# Nanobody substitutions against a Flavobacterium DUF6438 domain

The surface covered by the nanobody on this Flavobacterium DUF6438 domain-containing protein consisted mostly of loops, with some helix and a little strand. All structures and binding outcomes were computed, and none was measured.

Target sequence: MRKAILLIIITQFLANCSSGKINSRFEKMIFHTSKCFGTCPEYHLELNQNKKIKLYIEKAYQNYKIDSTRIGFYRGKLDKETYNEFLSILEKIDLEKSGTKAPPVEPNTITLSEGSQLTLILYIDNKRKPMRYIYPAGLMQDLMAFLYKISKDKSLTKVNEKLEIESLN

Starting nanobody: QVQLVESGGGLVQAGGSLRLSCAASGSNFSYFSLGWYRQAPGKQRELVAAINVLGKTKYADSVKGRFTISRDNAKNTVYLQMNSLKPGDTAVYYCNLFGPGPGQYKEYWGQGTQVTVSS

Predicted starting complex, target first:
């Protein structure tokens, strides 16, 4: 009975080793979305290694209609399971191929397929890695879908103070 | 499978009018941004008009005031009313759907309908 309990504990510890690799390297991620012609929300999100979220919602939609009640600043904290899901997604991305590209220039390029400009600022391995994409983001699609999902995380509570979230010039 | 069918193209004299229609099957039209593109011989395809799920519109500068895009979500149909047509409007016109929303964007194209404007 004691030996079986010890084996279970050791097995559970070893099963977490792969997420521990990226977990010890990850500091924070900043995610910005911009307008598009369609109904693209405008979110500004920070997620850090303590699983804490800062969120600024500049524009939101509910059932494809503008939802001004969601505009504002939010704080939250991901549960362990959701945070580990994020790390797993992040681990699969080849960050070395995800270089910085200039954002789309105003005035509007006249295309219906023009997606939202997406900005990621990843702090990992004591380095700051800014990355830019046009949504849909190709190689980054799973990460982007996840980041959109956590903008509705149940832990989010609207706050009255302005939150500072790093922007990319 | 989503399919788009354009209709209403044809030959018309300068100053005339045409109404293009695009009917969709296989998807809920109300969740998509809708557009009309055109491609003249030897030119790149260009957006002519677009309408989003909220009814906001935009137009190419060359067609503003002459063309009107509209949508009928109940009929899964998008329209392009083209007035005061010019020979430079001669092109194949394509219907396009883009949407339905963040994390799920898809794009669909029709086969095109010819519009020819004679001088």
């Amino acid at each position: 009975m004691r030996k079986a309990i010890l084996l279970i504990i050791i097995t559970q510890f070893l099963a977490n080793c792969s997420s521990g690799k990226i977990n010890s390297r990850f500091e924070k991620m900043i995610f910005h979305t911009s307008k598009c012609f369609g109904t693209c929300p405008e979110y500004h999100l920070e997620l850090n290694q303590n699983k804490k979220i800062k969120l600024y919602i500049e524009k939101a939609y509910q059932n494809y209609k503008i939802d001004s009640t969601r505009i504002g600043f939010y704080r939250g904290k991901l549960d362990k399971e959701t945070y580990n899901e994020f790390l797993s997604i992040l681990e699969k991305i080849d960050l070395e191929k995800s270089g910085t590209k200039a954002p789309p220039v105003e005035p509007n390029t006249i295309t219906l397929s023009e997606g939202s400009q997406l900005t990621l600022i990843l702090y990992i391995d004591n380095k700051r890695k800014p990355m830019r994409y046009i949504y849909p983001a190709g190689l980054m699609q799973d990460l982007m879908a996840f980041l959109y999902k956590i903008s509705k995380d149940k832990s989010l509570t609207k706050v009255n103070e302005k939150l500072e979230i790093e922007s990319l010039n | 499978q989503v399919q788009l069918v354009e209709s209403g193209g044809g030959l018309v004299q300068a100053g005339g009018s045409l109404r293009l229609s695009c009917a969709a099957s296989g998807s809920n039209f109300s969740y998509f941004s809708l557009g009309w593109y055109r491609q003249a011989p030897g030119k790149q395809r260009e957006l002519v008009a677009a309408i989003n799920v909220l009814g906001k519109t935009k137009y190419a500068d060359s067609v503003k005031g002459r063309f009107t895009i509209s949508r009928d979500n109940a009929k899964n149909t998008v329209y392009l009313q083209m007035n005061s047509l010019k020979p430079g409007d001669t092109a194949v016109y394509y219907c396009n759907l883009f949407g339905p929303g963040p994390g799920q964007y898809k794009e669909y194209w029709g086969q095109g309908t010819q519009v020819t404007v004679s001088s």

Numbering ran sequentially along each chain, without an antibody scheme. Each mutant was built on and compared with the baseline, the best design up to that point. The starting nanobody could not be placed reliably on the target.

## 1. N52D and P102W

N52D in CDR2 and P102W in CDR3 left the nanobody a weaker predicted binder. They added a negative charge and a bulky aromatic ring, but with neither complex reliably modelled, contacts offered no explanation.

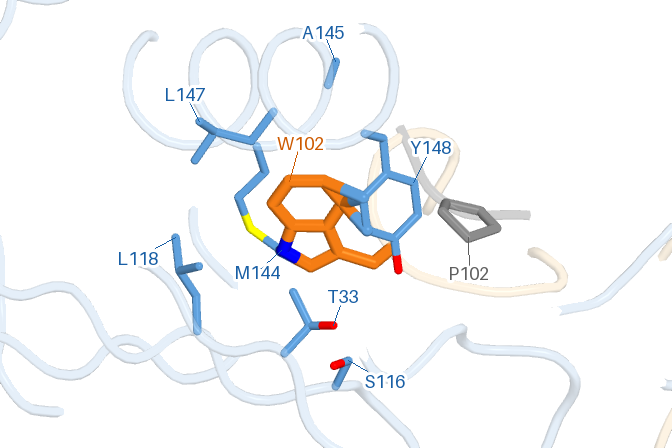
P102W near target L118, M144 and Y148, with the old side chain gray, the new one orange and target residues blue. These views use one predicted model apiece and draw its polar contacts as dashes; the text counts only contacts that most of the models share.

## 2. F98L

The CDR3 mutant F98L was annotated as affinity-preserving in the prediction. Leucine kept the position hydrophobic without the ring. Placement remained uncertain, and the baseline stood.

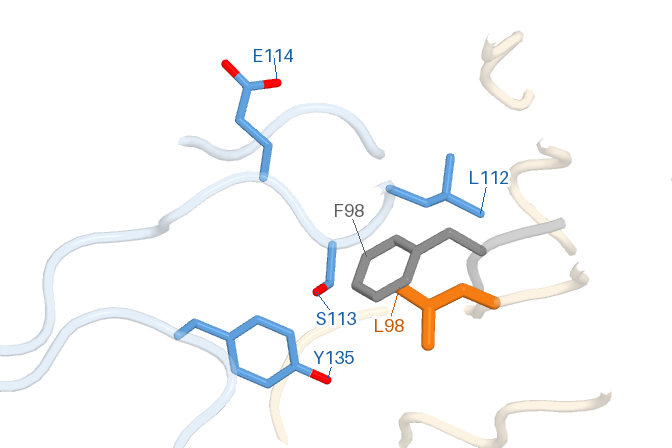
F98L near target L112, E114 and Y135.

## 3. Y31W and K58F

Given Y31W in CDR1 and K58F in CDR2, the mutant was expected to fall short of the baseline. It gained aromatic surface and lost a positive charge, but no dependable contacts emerged to show why it suffered.

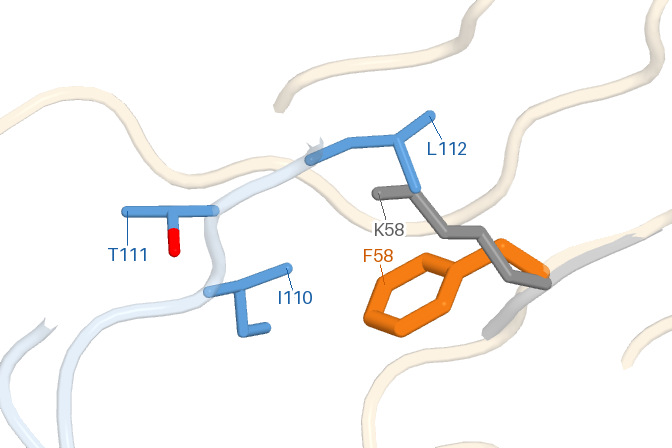
K58F near target I110, T111 and L112, with the old binder superposed on the new pose.

## 4. N52G and K58R

When N52G and K58R were made in CDR2, predicted affinity slipped. Glycine removed an amide side chain, while arginine conserved the charge. The binding mode was still unresolved, leaving the cause unknown.

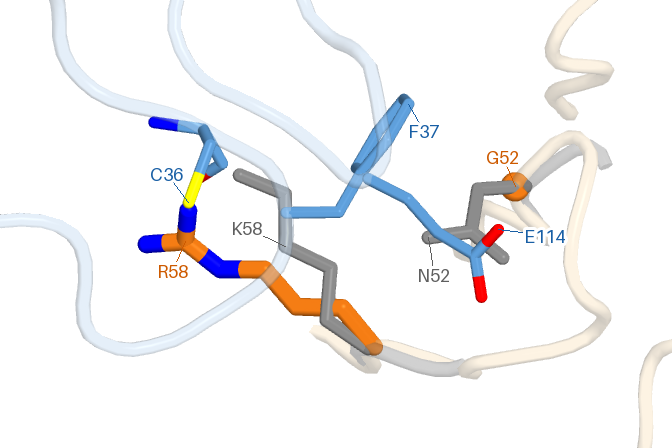
N52G and K58R near target C36, F37 and E114, with the old binder superposed on the new pose.

## 5. E107Q

Against the target, the E107Q form was predicted to perform better than the baseline, and replaced it. The complex now had a credible arrangement, with Q107 of CDR3 resting against target Y135. Because glutamine resembles glutamate in size, removing the negative charge probably accounted for the benefit.

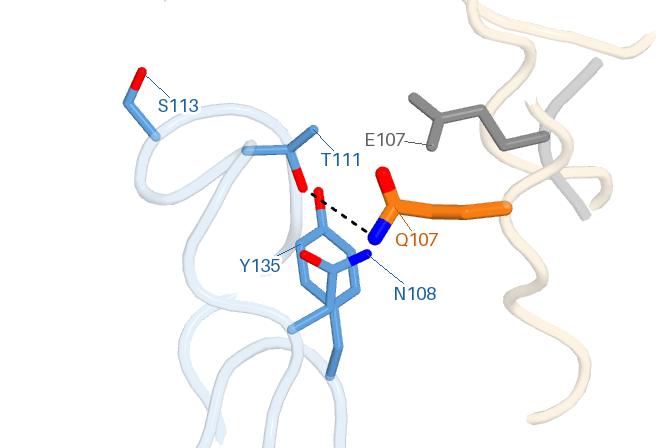
E107Q near target T111, S113 and Y135.

## 6. P100N

P100N in CDR3 left the nanobody an equally good binder in the model, and was not retained. The proline's backbone hydrogen bond with target Y64 gave way to asparagine contact with target C36. Binder F98 reached target F37, while binder Y105 lost target C40, so gains and losses appeared to cancel.

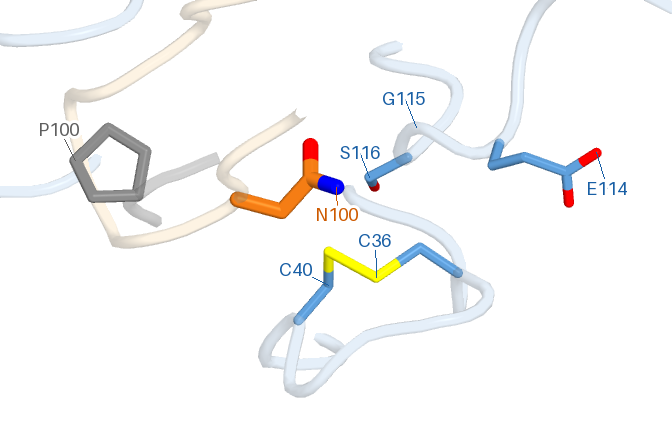
P100N near target C36, C40 and E114, with the old binder superposed on the new pose.

## 7. P102S

The P102S mutant was computed to be affinity-lowering. Proline had lain against target P41 and Y148, whereas with serine the nanobody could no longer be positioned with confidence. A small polar residue plausibly lost both nonpolar contact and proline's restraint on CDR3.

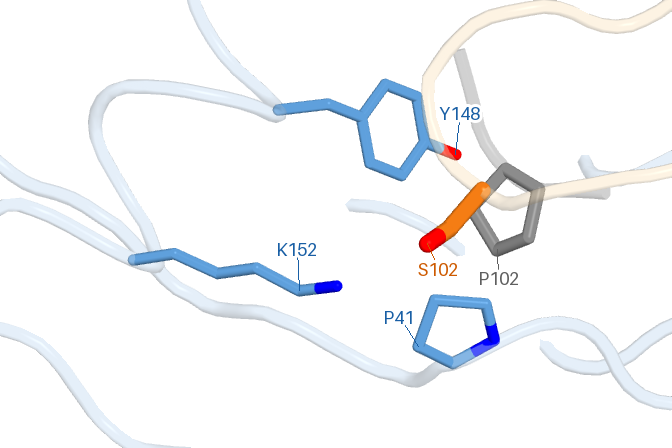
P102S near target P41, Y148 and K152.

## 8. P102V

Given P102V, the mutant was expected to bind less well than the baseline. Valine is nonpolar and close to proline in size, yet it also left the placement uncertain. This suggested that the fit against target P41 and Y148 depended on proline's ring shape or rigidity, beyond hydrophobicity alone.

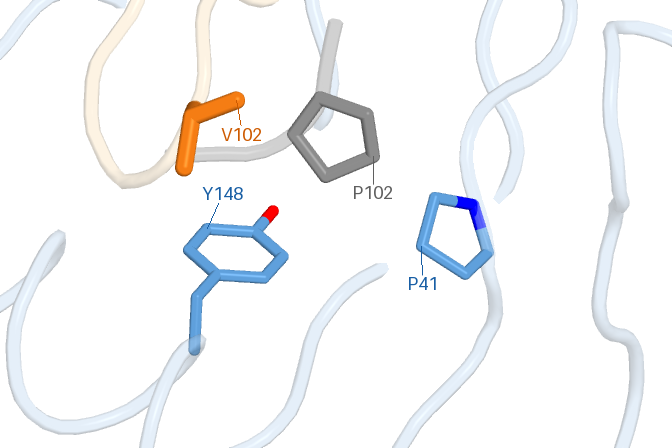
P102V near target P41 and Y148, with the mutant superposed on the earlier pose.

## 9. A50G and L54F

With A50G and L54F in CDR2, modelled affinity declined. Binder A50 had met target F37, and binder L54 had met target T39, but the mutant had no trustworthy binding mode. Either the missing methyl group or the larger ring could have disturbed the fit to this target loop.

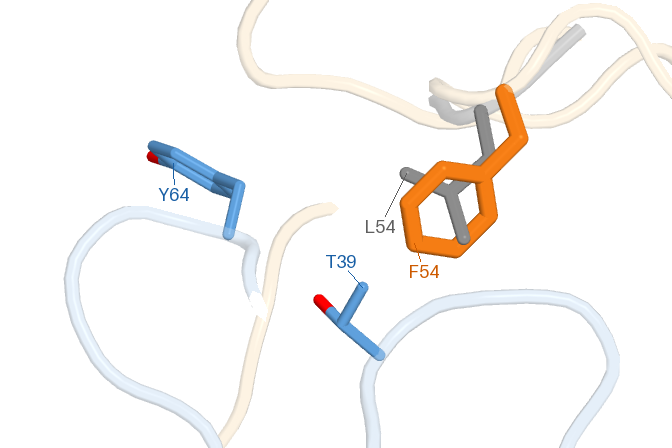
L54F near target T39 and Y64.

## 10. G103L

The G103L form was predicted to outperform the baseline, and was carried forward. In CDR3, glycine had only grazed target A145 and Y148. Leucine settled against target P136, M144, A145 and Y148, with a backbone hydrogen bond to Q141, and probably helped by covering this largely nonpolar patch.

The nanobody also shifted: its S33 met target F37, its L47 and A50 reached target L112, and its Y105 left target C40.

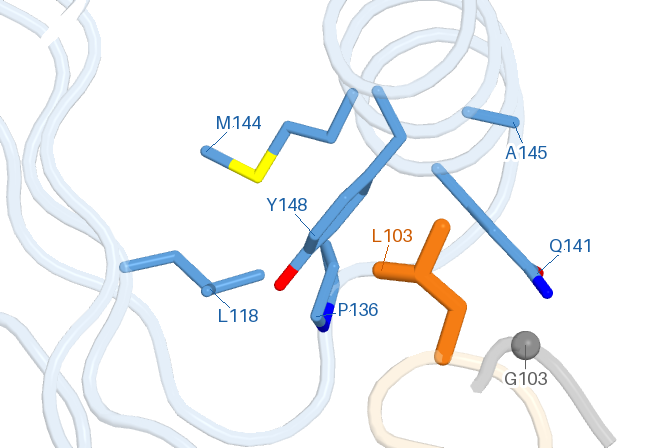
G103L near target P136, Q141, M144, A145 and Y148, with the old binder superposed on the new pose.

## 11. V53S and Y105L

V53S in CDR2 and Y105L in CDR3 left the nanobody a far stronger predicted binder, and both entered the baseline. Valine had rested on target T39, whereas serine only brushed T39 and Y64. Leucine kept the tyrosine's contact with target Y135 and added T111, but gave up S113, including a hydrogen bond to its backbone.

Binder Y37 gained a hydrogen bond to the target I110 backbone, binder F98 met I110, and binder K58 reached target E114. Binder L47 and A50 lost target L112. The smaller side chains may have allowed better seating, although their contributions were not separated.

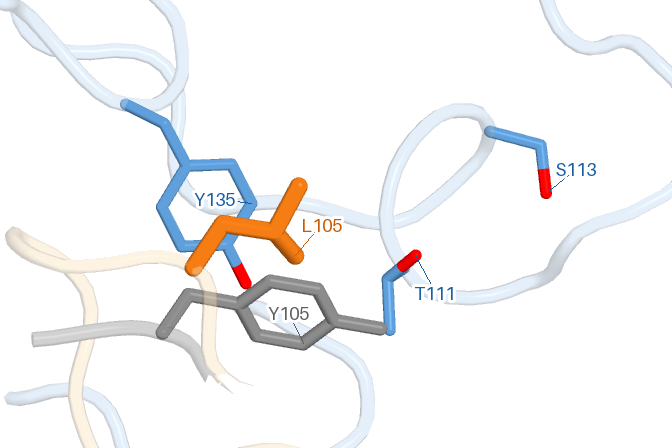
Y105L near target T111, S113 and Y135.

## 12. Y31W and A50W

The mutant with Y31W and A50W was annotated as strongly affinity-lowering in the prediction. W31 lay against target Y64 as tyrosine had, while W50 kept target F37 and extended to S113 and E114. However, binder Y37 lost its hydrogen bond to target I110, binder L47 lost I110, and binder F98 lost F37. The added bulk may have displaced neighbouring contacts.

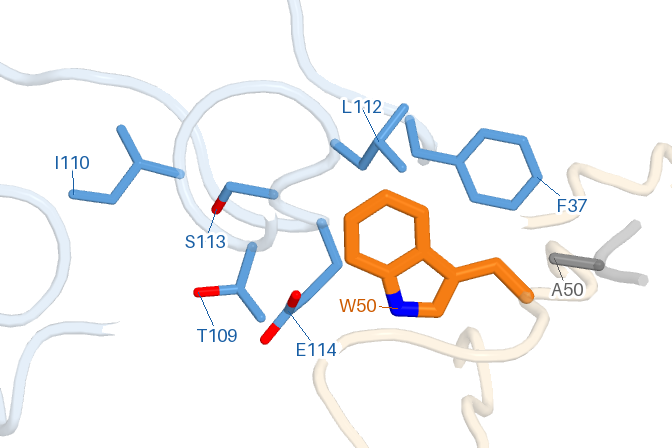
A50W near target F37, I110, S113 and E114.

## 13. L54K and P102E

Given L54K and P102E, the mutant was expected to fall far short of the baseline. Binder L54 had contacted target T39 and I66, and binder P102 had contacted target C40 and Y148. With charges at both largely nonpolar sites, no reliable complex was obtained. The result fitted the earlier sensitivity of P102, but did not isolate either substitution.

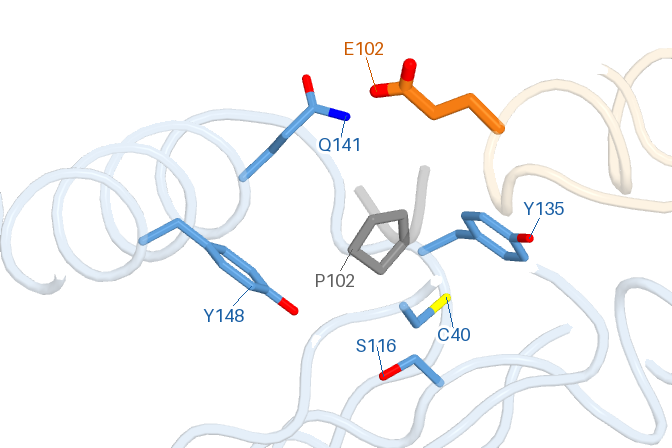
P102E near target C40, Y135 and Y148, with the mutant superposed on the earlier pose.

## 14. T57I, F98L and G101H

When T57I in CDR2 was combined with F98L and G101H in CDR3, predicted affinity climbed, and all were kept. Positions 57 and 101 remained marginal, near target F37 and Y135 respectively. Position 98 exchanged target F37, I110 and T111 for E114, and binder K56 gained F37. Binder Y37 lost target T109 and its hydrogen bond to I110, and binder L47 lost I110.

These contacts did not readily explain the gain. F98L alone had been neutral, though in the starting background.

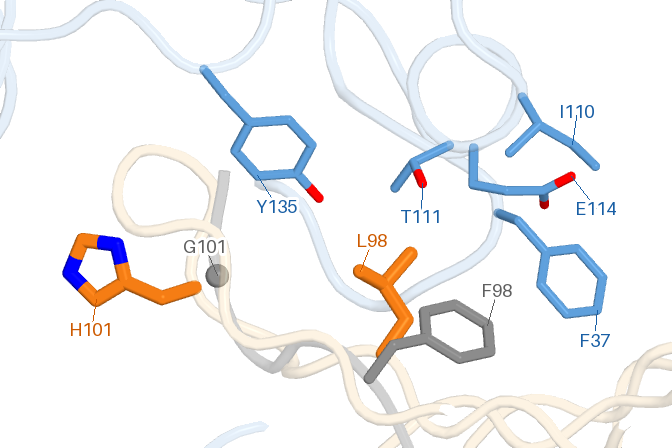
F98L and G101H near target F37, I110, E114 and Y135.

## 15. Y31I, S53V and K56E

The form carrying Y31I, S53V and K56E was predicted to perform far worse than the baseline. I31 retained target Y64 and V53 regained target T39, but E56 scarcely reached target F37, on which lysine had rested. Binder N52 lost its hydrogen bond to the F37 backbone, while binder S33 traded packing for such a bond. A disturbed grip around F37 was a plausible cause, with no single substitution accountable on this evidence.

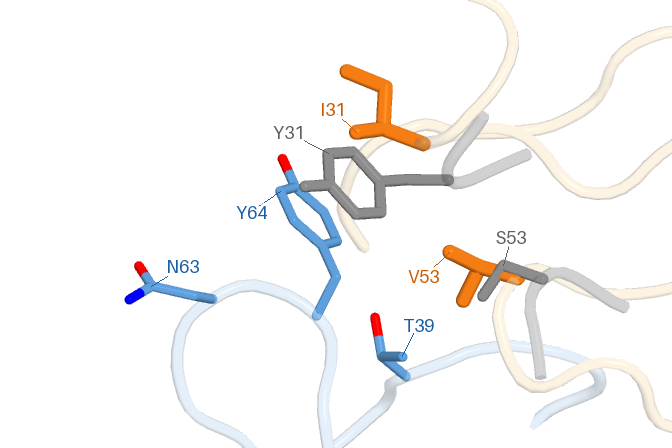
Y31I and S53V near target T39, N63 and Y64.

## Final design and target preferences

Mutant 14 was best overall, with a confidently modelled interface and far better predicted binding than the start. It carried V53S, T57I, F98L, G101H, G103L, Y105L and E107Q.

Final nanobody: QVQLVESGGGLVQAGGSLRLSCAASGSNFSYFSLGWYRQAPGKQRELVAAINSLGKIKYADSVKGRFTISRDNAKNTVYLQMNSLKPGDTAVYYCNLLGPHPLQLKQYWGQGTQVTVSS

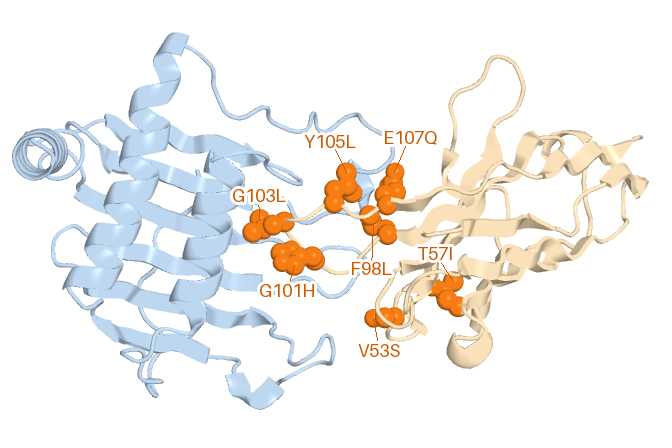
The final complex, with the target pale blue, the binder pale orange and side chains differing from the start as orange spheres.

In CDR3, the predictions favored proline at 102 against target C40 and Y148, leucine at 103 on the P136, M144, A145 and Y148 patch, and uncharged glutamine at 107. Leucine at 105, against target Y135, and serine at 53 were favored as a pair.

Target F37 was surrounded by binder S33, A50, N52, K56 and K58, with N52 hydrogen-bonding to its backbone and K58 forming a salt bridge to target E114, which binder L98 also touched. Binder Y31 and P100 covered target Y64, binder L54 covered T39 and I66, and framework Y37, R45 and W109 enclosed target I110.

The predictions most clearly disfavored replacing binder P102. On evidence from combined substitutions only, they also argued against bulk at 50, a charge or aromatic ring at 54, and changes to Y31, N52, K56 or K58.